# Reading a Minibinder Interface with an E2 Ubiquitin-Conjugating Enzyme

The target is an E2 ubiquitin-conjugating enzyme, one of the proteins that carry activated ubiquitin on its way to a substrate.

Target sequence: MFGNNNSRSQSSTATRRLMKEYRDLTADPLQDTITAGPVSEDNMLEWEALIQGPEGTPYEGGVFAARLVFPSDYPLNPFTMTFDPPLLHPNIYPNGLVCISILHPPGDDPMQYESASERWSPVQGVRSVLLSVLSMLAEPNIESGADIECCKLYRDNKPEFERRVREQVKNLLGI

The starting binder is a helical miniprotein of 70 residues: LRREVSRQREILIIALGEFASKANPENRREAHRLIAELEALKPVVQRDIPEAARRLARIEEKVKELYARA

The site on the target spans strand residues Glu46, Glu48, Leu50, Gln52, Val63 and Ala65, loop residues Val39, Glu55, Glu60 and Gly61, and the C-terminal stretch, where helical Leu172 and Leu173 lead into Gly174 and Ile175. The binder meets it with helices 1 and 3.

All structures and binding outcomes here come from computation, not from experimental measurement. Each variant is built on and compared with the current lead, which at first is the starting design.

## 1. I11M/K22H

Both substitutions lie in binder helix 1, where Ile11 rests against the target's Leu50 and Val63, and Lys22 forms a salt bridge with target Glu60. The variant is a poorer predicted binder. It has no reliably modelled pose. Flexible methionine may fit less snugly than isoleucine, and mostly neutral histidine may give up the charge pairing, but the effects cannot be separated.

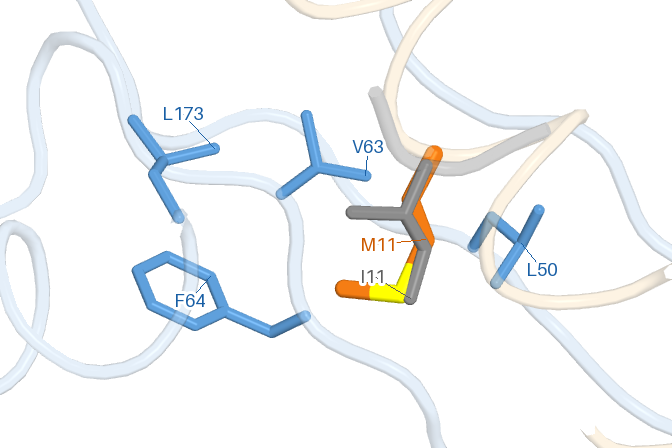
I11M near target Leu50, Val63 and Leu173, with the old side chain in gray, the new one in orange and target residues in blue. These views use one predicted model apiece and draw its polar contacts as dashes; only those that persist from model to model count as bonds in the text.

## 2. R7Q

Binder Arg7, in helix 1, lies along target Glu48 and pairs with its negative charge. Glutamine here is predicted to diminish binding. The variant cannot be placed on the target with confidence, though losing the positive charge opposite an acidic residue is a plausible cause.

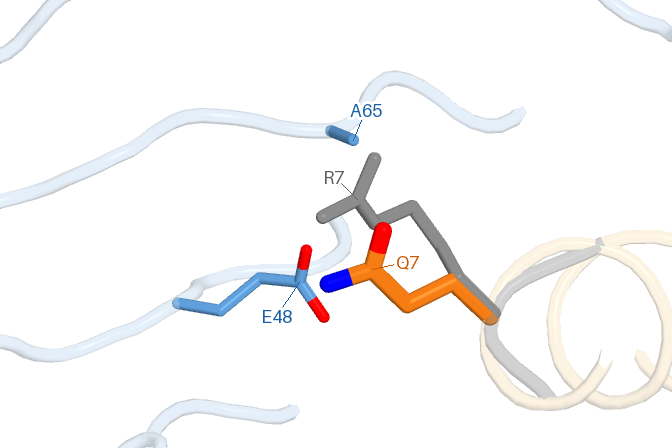
R7Q, overlaid on the earlier design's pose, beside target Glu48 and Ala65.

## 3. A15F

The methyl group of Ala15, in binder helix 1, touches target Leu173. With phenylalanine in its place, predicted affinity falls. No dependable bound arrangement emerges, so the idea that the ring is too bulky for this spot remains an inference.

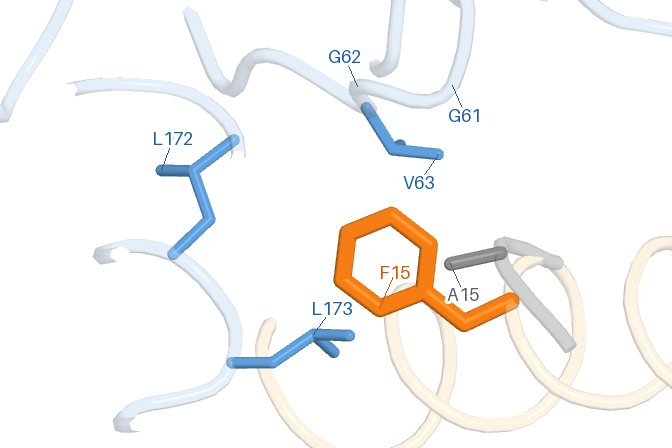
A15F with target Gly61, Val63, Leu172 and Leu173.

## 4. E10F

Although charged, Glu10 in binder helix 1 leans against the target's hydrophobic Leu50. The phenylalanine variant scores below the starting design, which remains the current lead. An aromatic ring beside leucine is chemically reasonable, and with the pose uncertain, no contacts explain the loss.

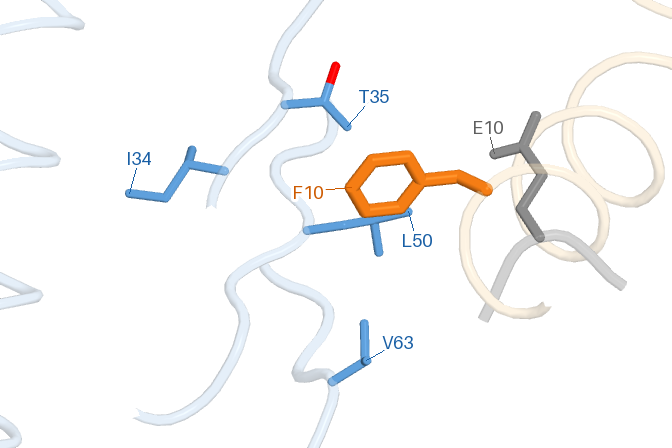
E10F among target Ile34, Thr35, Leu50 and Val63.

## 5. E18Y

Glu18, in binder helix 1, holds its negative charge close to the target's Glu55 and Glu60. Substituting tyrosine brings a large predicted gain, and this variant becomes the current lead.

Tyr18 lies against target Gln52, Glu60 and Gly61 and hydrogen-bonds to that glutamate, while binder Lys22 loses its salt bridge to it. The substitution probably helps both by relieving repulsion and by covering the loop with a ring. Glycine has no side chain, so it lets a flat ring approach closely.

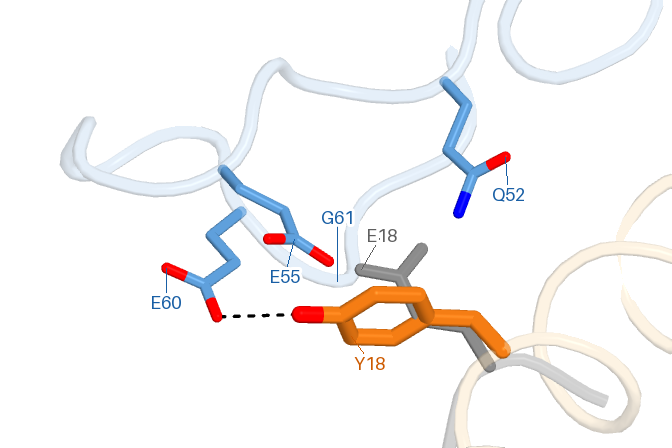
E18Y facing target Gln52, Glu55, Glu60 and Gly61.

## 6. Q8R/G17N

In helix 1 of the current lead, Gln8 hydrogen-bonds to the backbone of target Leu173, while Gly17 has no persistent target contact. Predicted affinity rises with this pair, and both substitutions are carried forward.

Arg8 bonds to the backbone of target Leu172 and Leu173 and also rests on Leu173. Carbonyls exposed at the end of a helix are natural partners for arginine's positive, hydrogen-donating tip. Asn17 forms no lasting contact, which makes Arg8 the likelier contributor, although this variant does not isolate it.

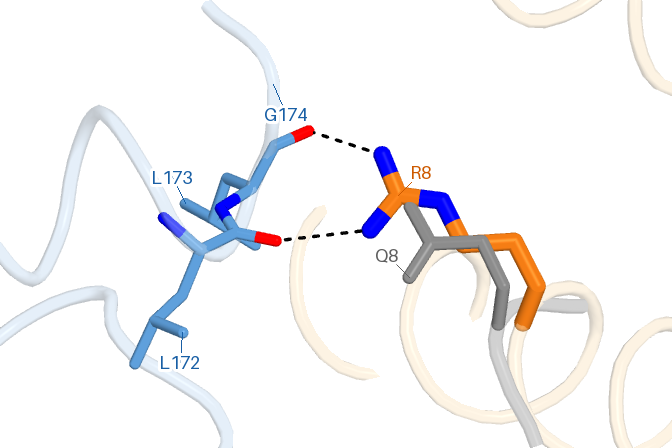
Q8R next to target Leu172, Leu173 and Gly174.

## 7. R7N

Asparagine replaces binder Arg7, the packing and salt-bridge partner of target Glu48. The result is a far poorer predicted binder. Asn7 hydrogen-bonds to the glutamate but supplies neither the charge nor the packing. Together with R7Q, this suggests that a neutral amide cannot stand in for a long, positive side chain here.

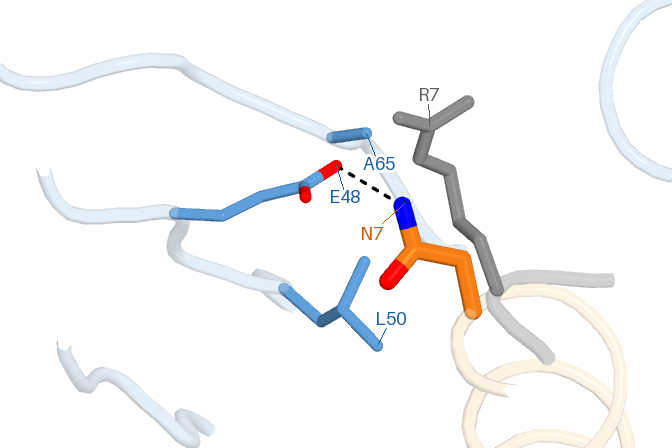
R7N with target Glu48, Leu50 and Ala65.

## 8. Y67L

On binder helix 3, Tyr67 sits against the target's terminal Ile175. Changing it to leucine gives a predicted loss. Leu67 still meets that isoleucine, and binder Lys64 gains contact with target Gly174, so the contacts do not readily explain the result. The broader ring may simply cover the terminus better.

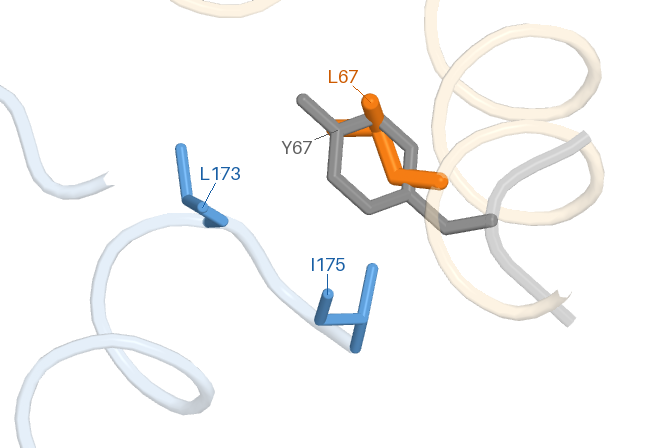
Y67L beside target Leu173 and Ile175.

## 9. R8P/Y18P

Prolines replace binder Arg8, which bonds to the backbone of target Leu172 and Leu173, and binder Tyr18, which covers target Gln52, Glu60 and Gly61. Predicted affinity falls sharply, and the modelled complex is unreliable. Proline lacks the backbone NH that helical hydrogen bonding needs, so the pair probably distorts helix 1 as well as removing interface side chains.

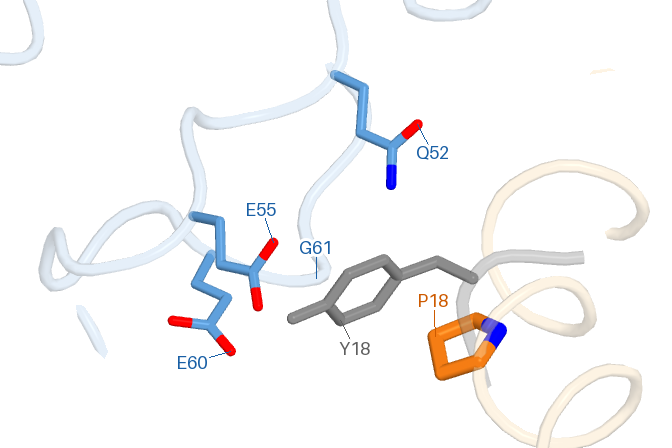
Y18P, overlaid on the earlier design's pose, near target Gln52, Glu55, Glu60 and Gly61.

## 10. Y18E

This substitution returns binder position 18 to glutamate, removing the tyrosine that hydrogen-bonds to target Glu60. The variant scores far below the current lead. Glu18 bonds to target Gln52, and binder Lys22 regains its salt bridge, but the carboxylate again sits near target Glu55 and Glu60. Repulsion and lost ring packing appear to outweigh those polar contacts.

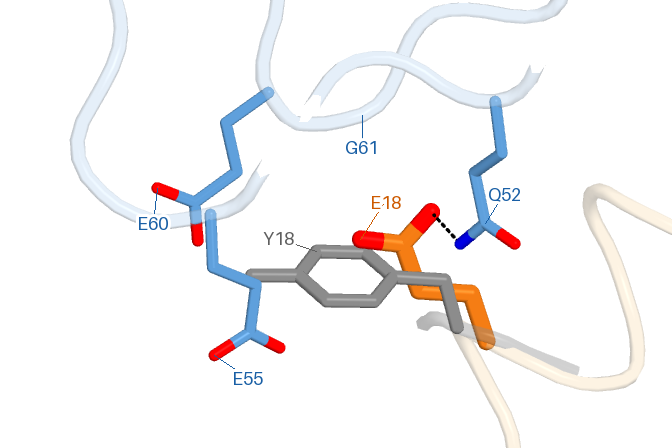
Y18E opposite target Gln52, Glu55, Glu60 and Gly61.

## 11. Y18D

Aspartate now takes the place of binder Tyr18, whose ring lies over target Gln52, Glu60 and Gly61. The predicted loss is large. Asp18 hydrogen-bonds to target Gln52, and binder Lys22 pairs with target Glu60. Yet the shorter acid is still close to target Glu55 and offers no replacement for the ring, so it likely suffers much as glutamate does.

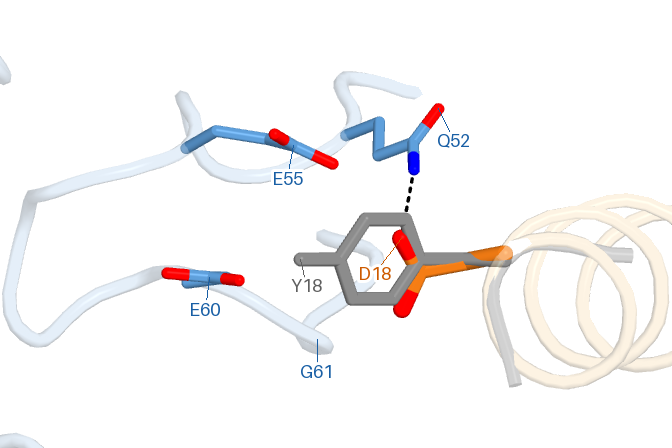
Y18D alongside target Gln52, Glu55, Glu60 and Gly61.

## 12. I11L/L12I

Two neighbors in binder helix 1 swap isomers: Ile11 contacts target Leu50 and Val63, and Leu12 grazes target Leu173. The swap is predicted to diminish binding greatly.

Leu11 keeps target Val63 but loses Leu50, and Ile12 makes no consistent contact. Hydrophobicity hardly changes, so where each side chain branches probably matters, though the loss cannot be assigned to either substitution alone.

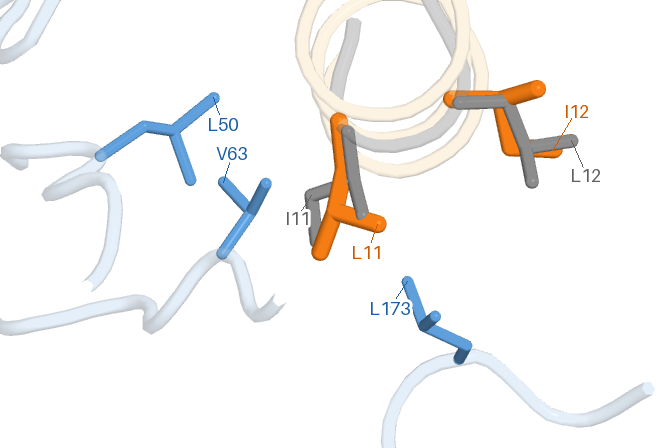
I11L/L12I with target Leu50, Val63 and Leu173.

## 13. R3F/R8M

Near the start of binder helix 1, Arg3 lies against target Val39, while Arg8 bonds to the backbone of target Leu172 and Leu173. Replacing both with hydrophobic residues yields a much poorer predicted binder.

Phe3 contacts target Val39 and Glu48, but Met8 only brushes target Leu172. Methionine's side chain cannot donate the lost hydrogen bonds, which is a likely cause, although removing the charge at position 3 may also count.

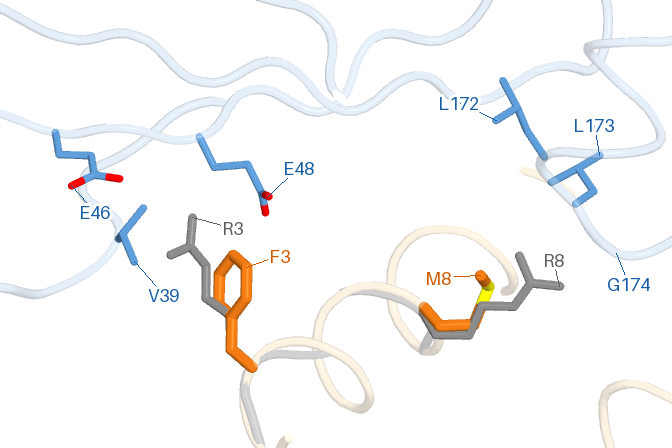
R3F/R8M near target Val39, Glu46, Glu48, Leu172 and Leu173.

## 14. L12V

Binder Leu12 makes only glancing contact with target Leu173. With valine as the sole substitution, predicted affinity falls. Val12 has no stable contact with the target. Like isoleucine, valine branches at the beta carbon and favors helices less than leucine does, so the cost may lie in helix stability as well as reach.

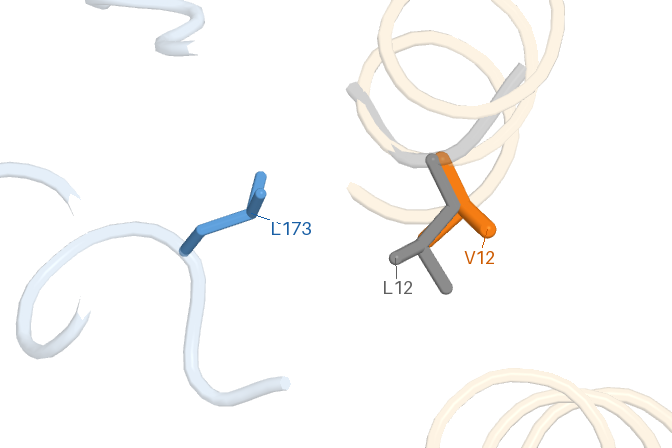
L12V and target Leu173.

## 15. I11M/Y18L

This variant alters binder Ile11, seated on target Leu50 and Val63, and binder Tyr18, seated on target Gln52, Glu60 and Gly61. It scores far below the current lead, with no trustworthy pose. Leucine lacks tyrosine's flat ring and hydroxyl, and methionine may fit the hydrophobic patch poorly. As in variant 1, I11M has a companion, so its own share is unknown.

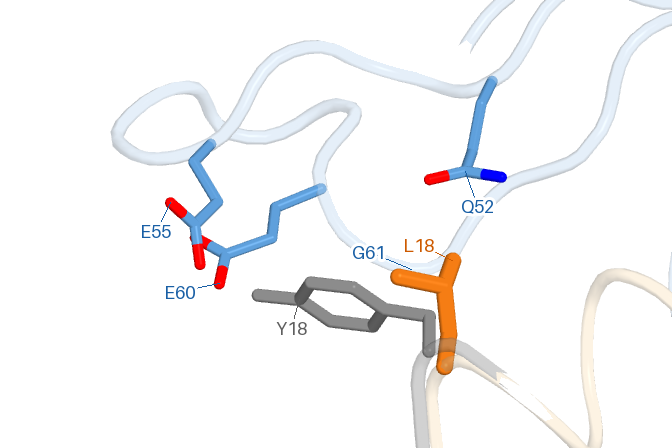
Y18L by target Gln52, Glu55, Glu60 and Gly61.

## 16. E60Q

The binder's own Glu60, in helix 3, has no sustained contact with the target. Glutamine here is predicted to boost binding, and the substitution joins the current lead.

Gln60 hydrogen-bonds to the backbone of target Leu173 and Gly174. The likely reason is that an amide can donate hydrogen bonds to backbone carbonyls, which a carboxylate of nearly the same shape cannot.

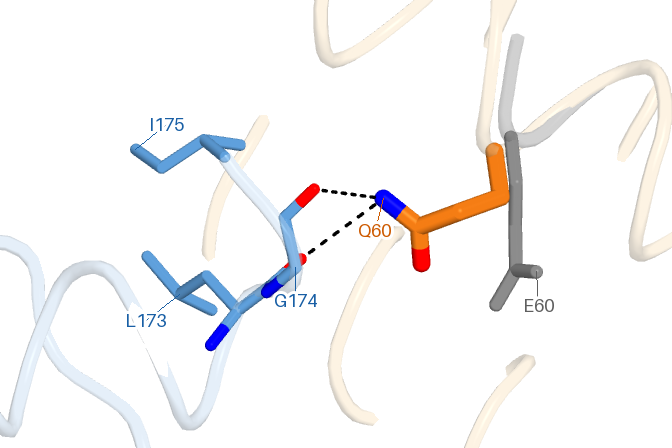
Binder E60Q next to target Leu173, Gly174 and Ile175.

## 17. A15W

Tryptophan replaces binder Ala15, the small residue touching target Leu173. The variant is a poorer predicted binder. Trp15 reaches target Gly61, Leu173 and Ile175, so broader contact does not ensure a gain. Given the result for A15F, a large ring here may keep the rest of the interface from settling properly.

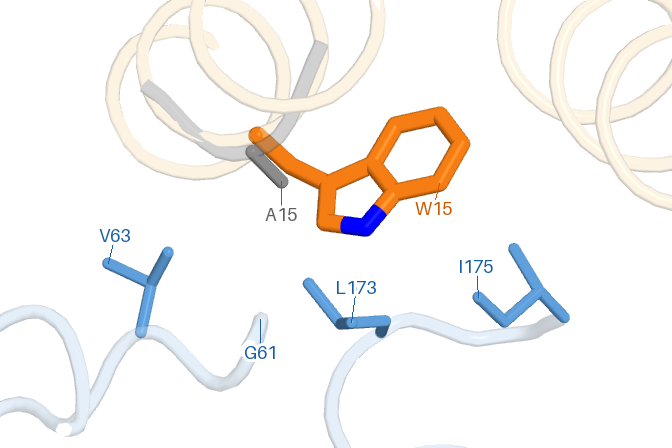
A15W among target Gly61, Val63, Leu173 and Ile175.

## 18. Q60N

Binder Gln60 bonds to the backbone of target Leu173 and Gly174, and asparagine offers the same amide on a chain one carbon shorter. Predicted affinity falls steeply.

Asn60 merely skims target Gly174, and binder Arg8 loses its bond to target Leu172. New packing appears, with binder Leu12 and Val63 on target Ile175 and binder Tyr18 on target Gln52, but does not compensate. The amide apparently needs glutamine's length to reach the backbone.

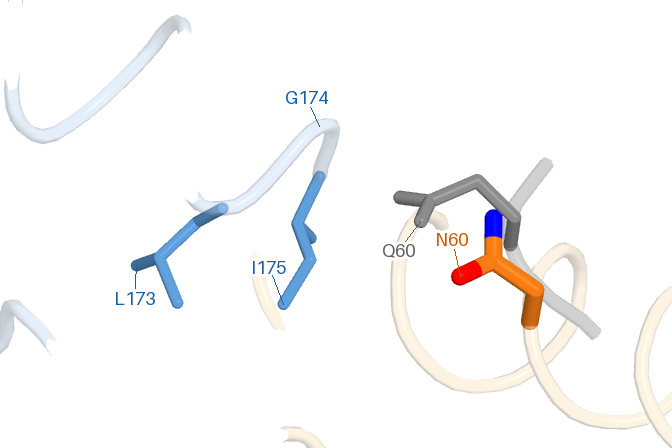
Q60N with target Leu173, Gly174 and Ile175.

## The best design and what the target wants

The best design overall is variant 16, which carries Q8R/G17N/E18Y/E60Q. It is a far better predicted binder than the start, and its interface is modelled with confidence.

Its sequence: LRREVSRRREILIIALNYFASKANPENRREAHRLIAELEALKPVVQRDIPEAARRLARIQEKVKELYARA

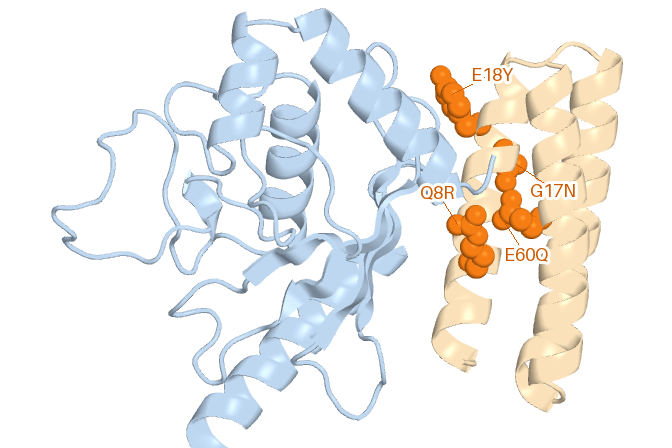
The whole final complex, with the target in pale blue, the binder in pale orange and the side chains that differ from the start as orange spheres.

The predictions favor a closely fitted hydrophobic center. Binder Ile11 and Ile14 cover target Leu50 and Val63, with Glu10 alongside, while a small Ala15 and a leucine at position 12 suit the area around target Leu173. On helix 3, binder Lys64 and the aromatic Tyr67 rest on target Ile175.

Along the acidic part of the site, they favor long positive side chains, with binder Arg7 on target Glu48 the best supported. Binder Arg3 and Lys22 also pair with target Glu46 and Glu55, respectively, in the best design. At binder position 18, the preferred residue is tyrosine, which covers target Glu60 and Gly61 and adds a hydrogen bond. The target's C-terminal backbone is best met by donors with enough reach, the binder's Arg8 and Gln60.

The predictions argue against acids at binder positions 18 and 60, neutral amides at 7, a shorter amide at 60, bulky rings at 10 and 15, beta branching at 12 and leucine at 67. On the evidence of paired substitutions only, they also disfavor prolines in helix 1 and replacing Ile11 or Arg8.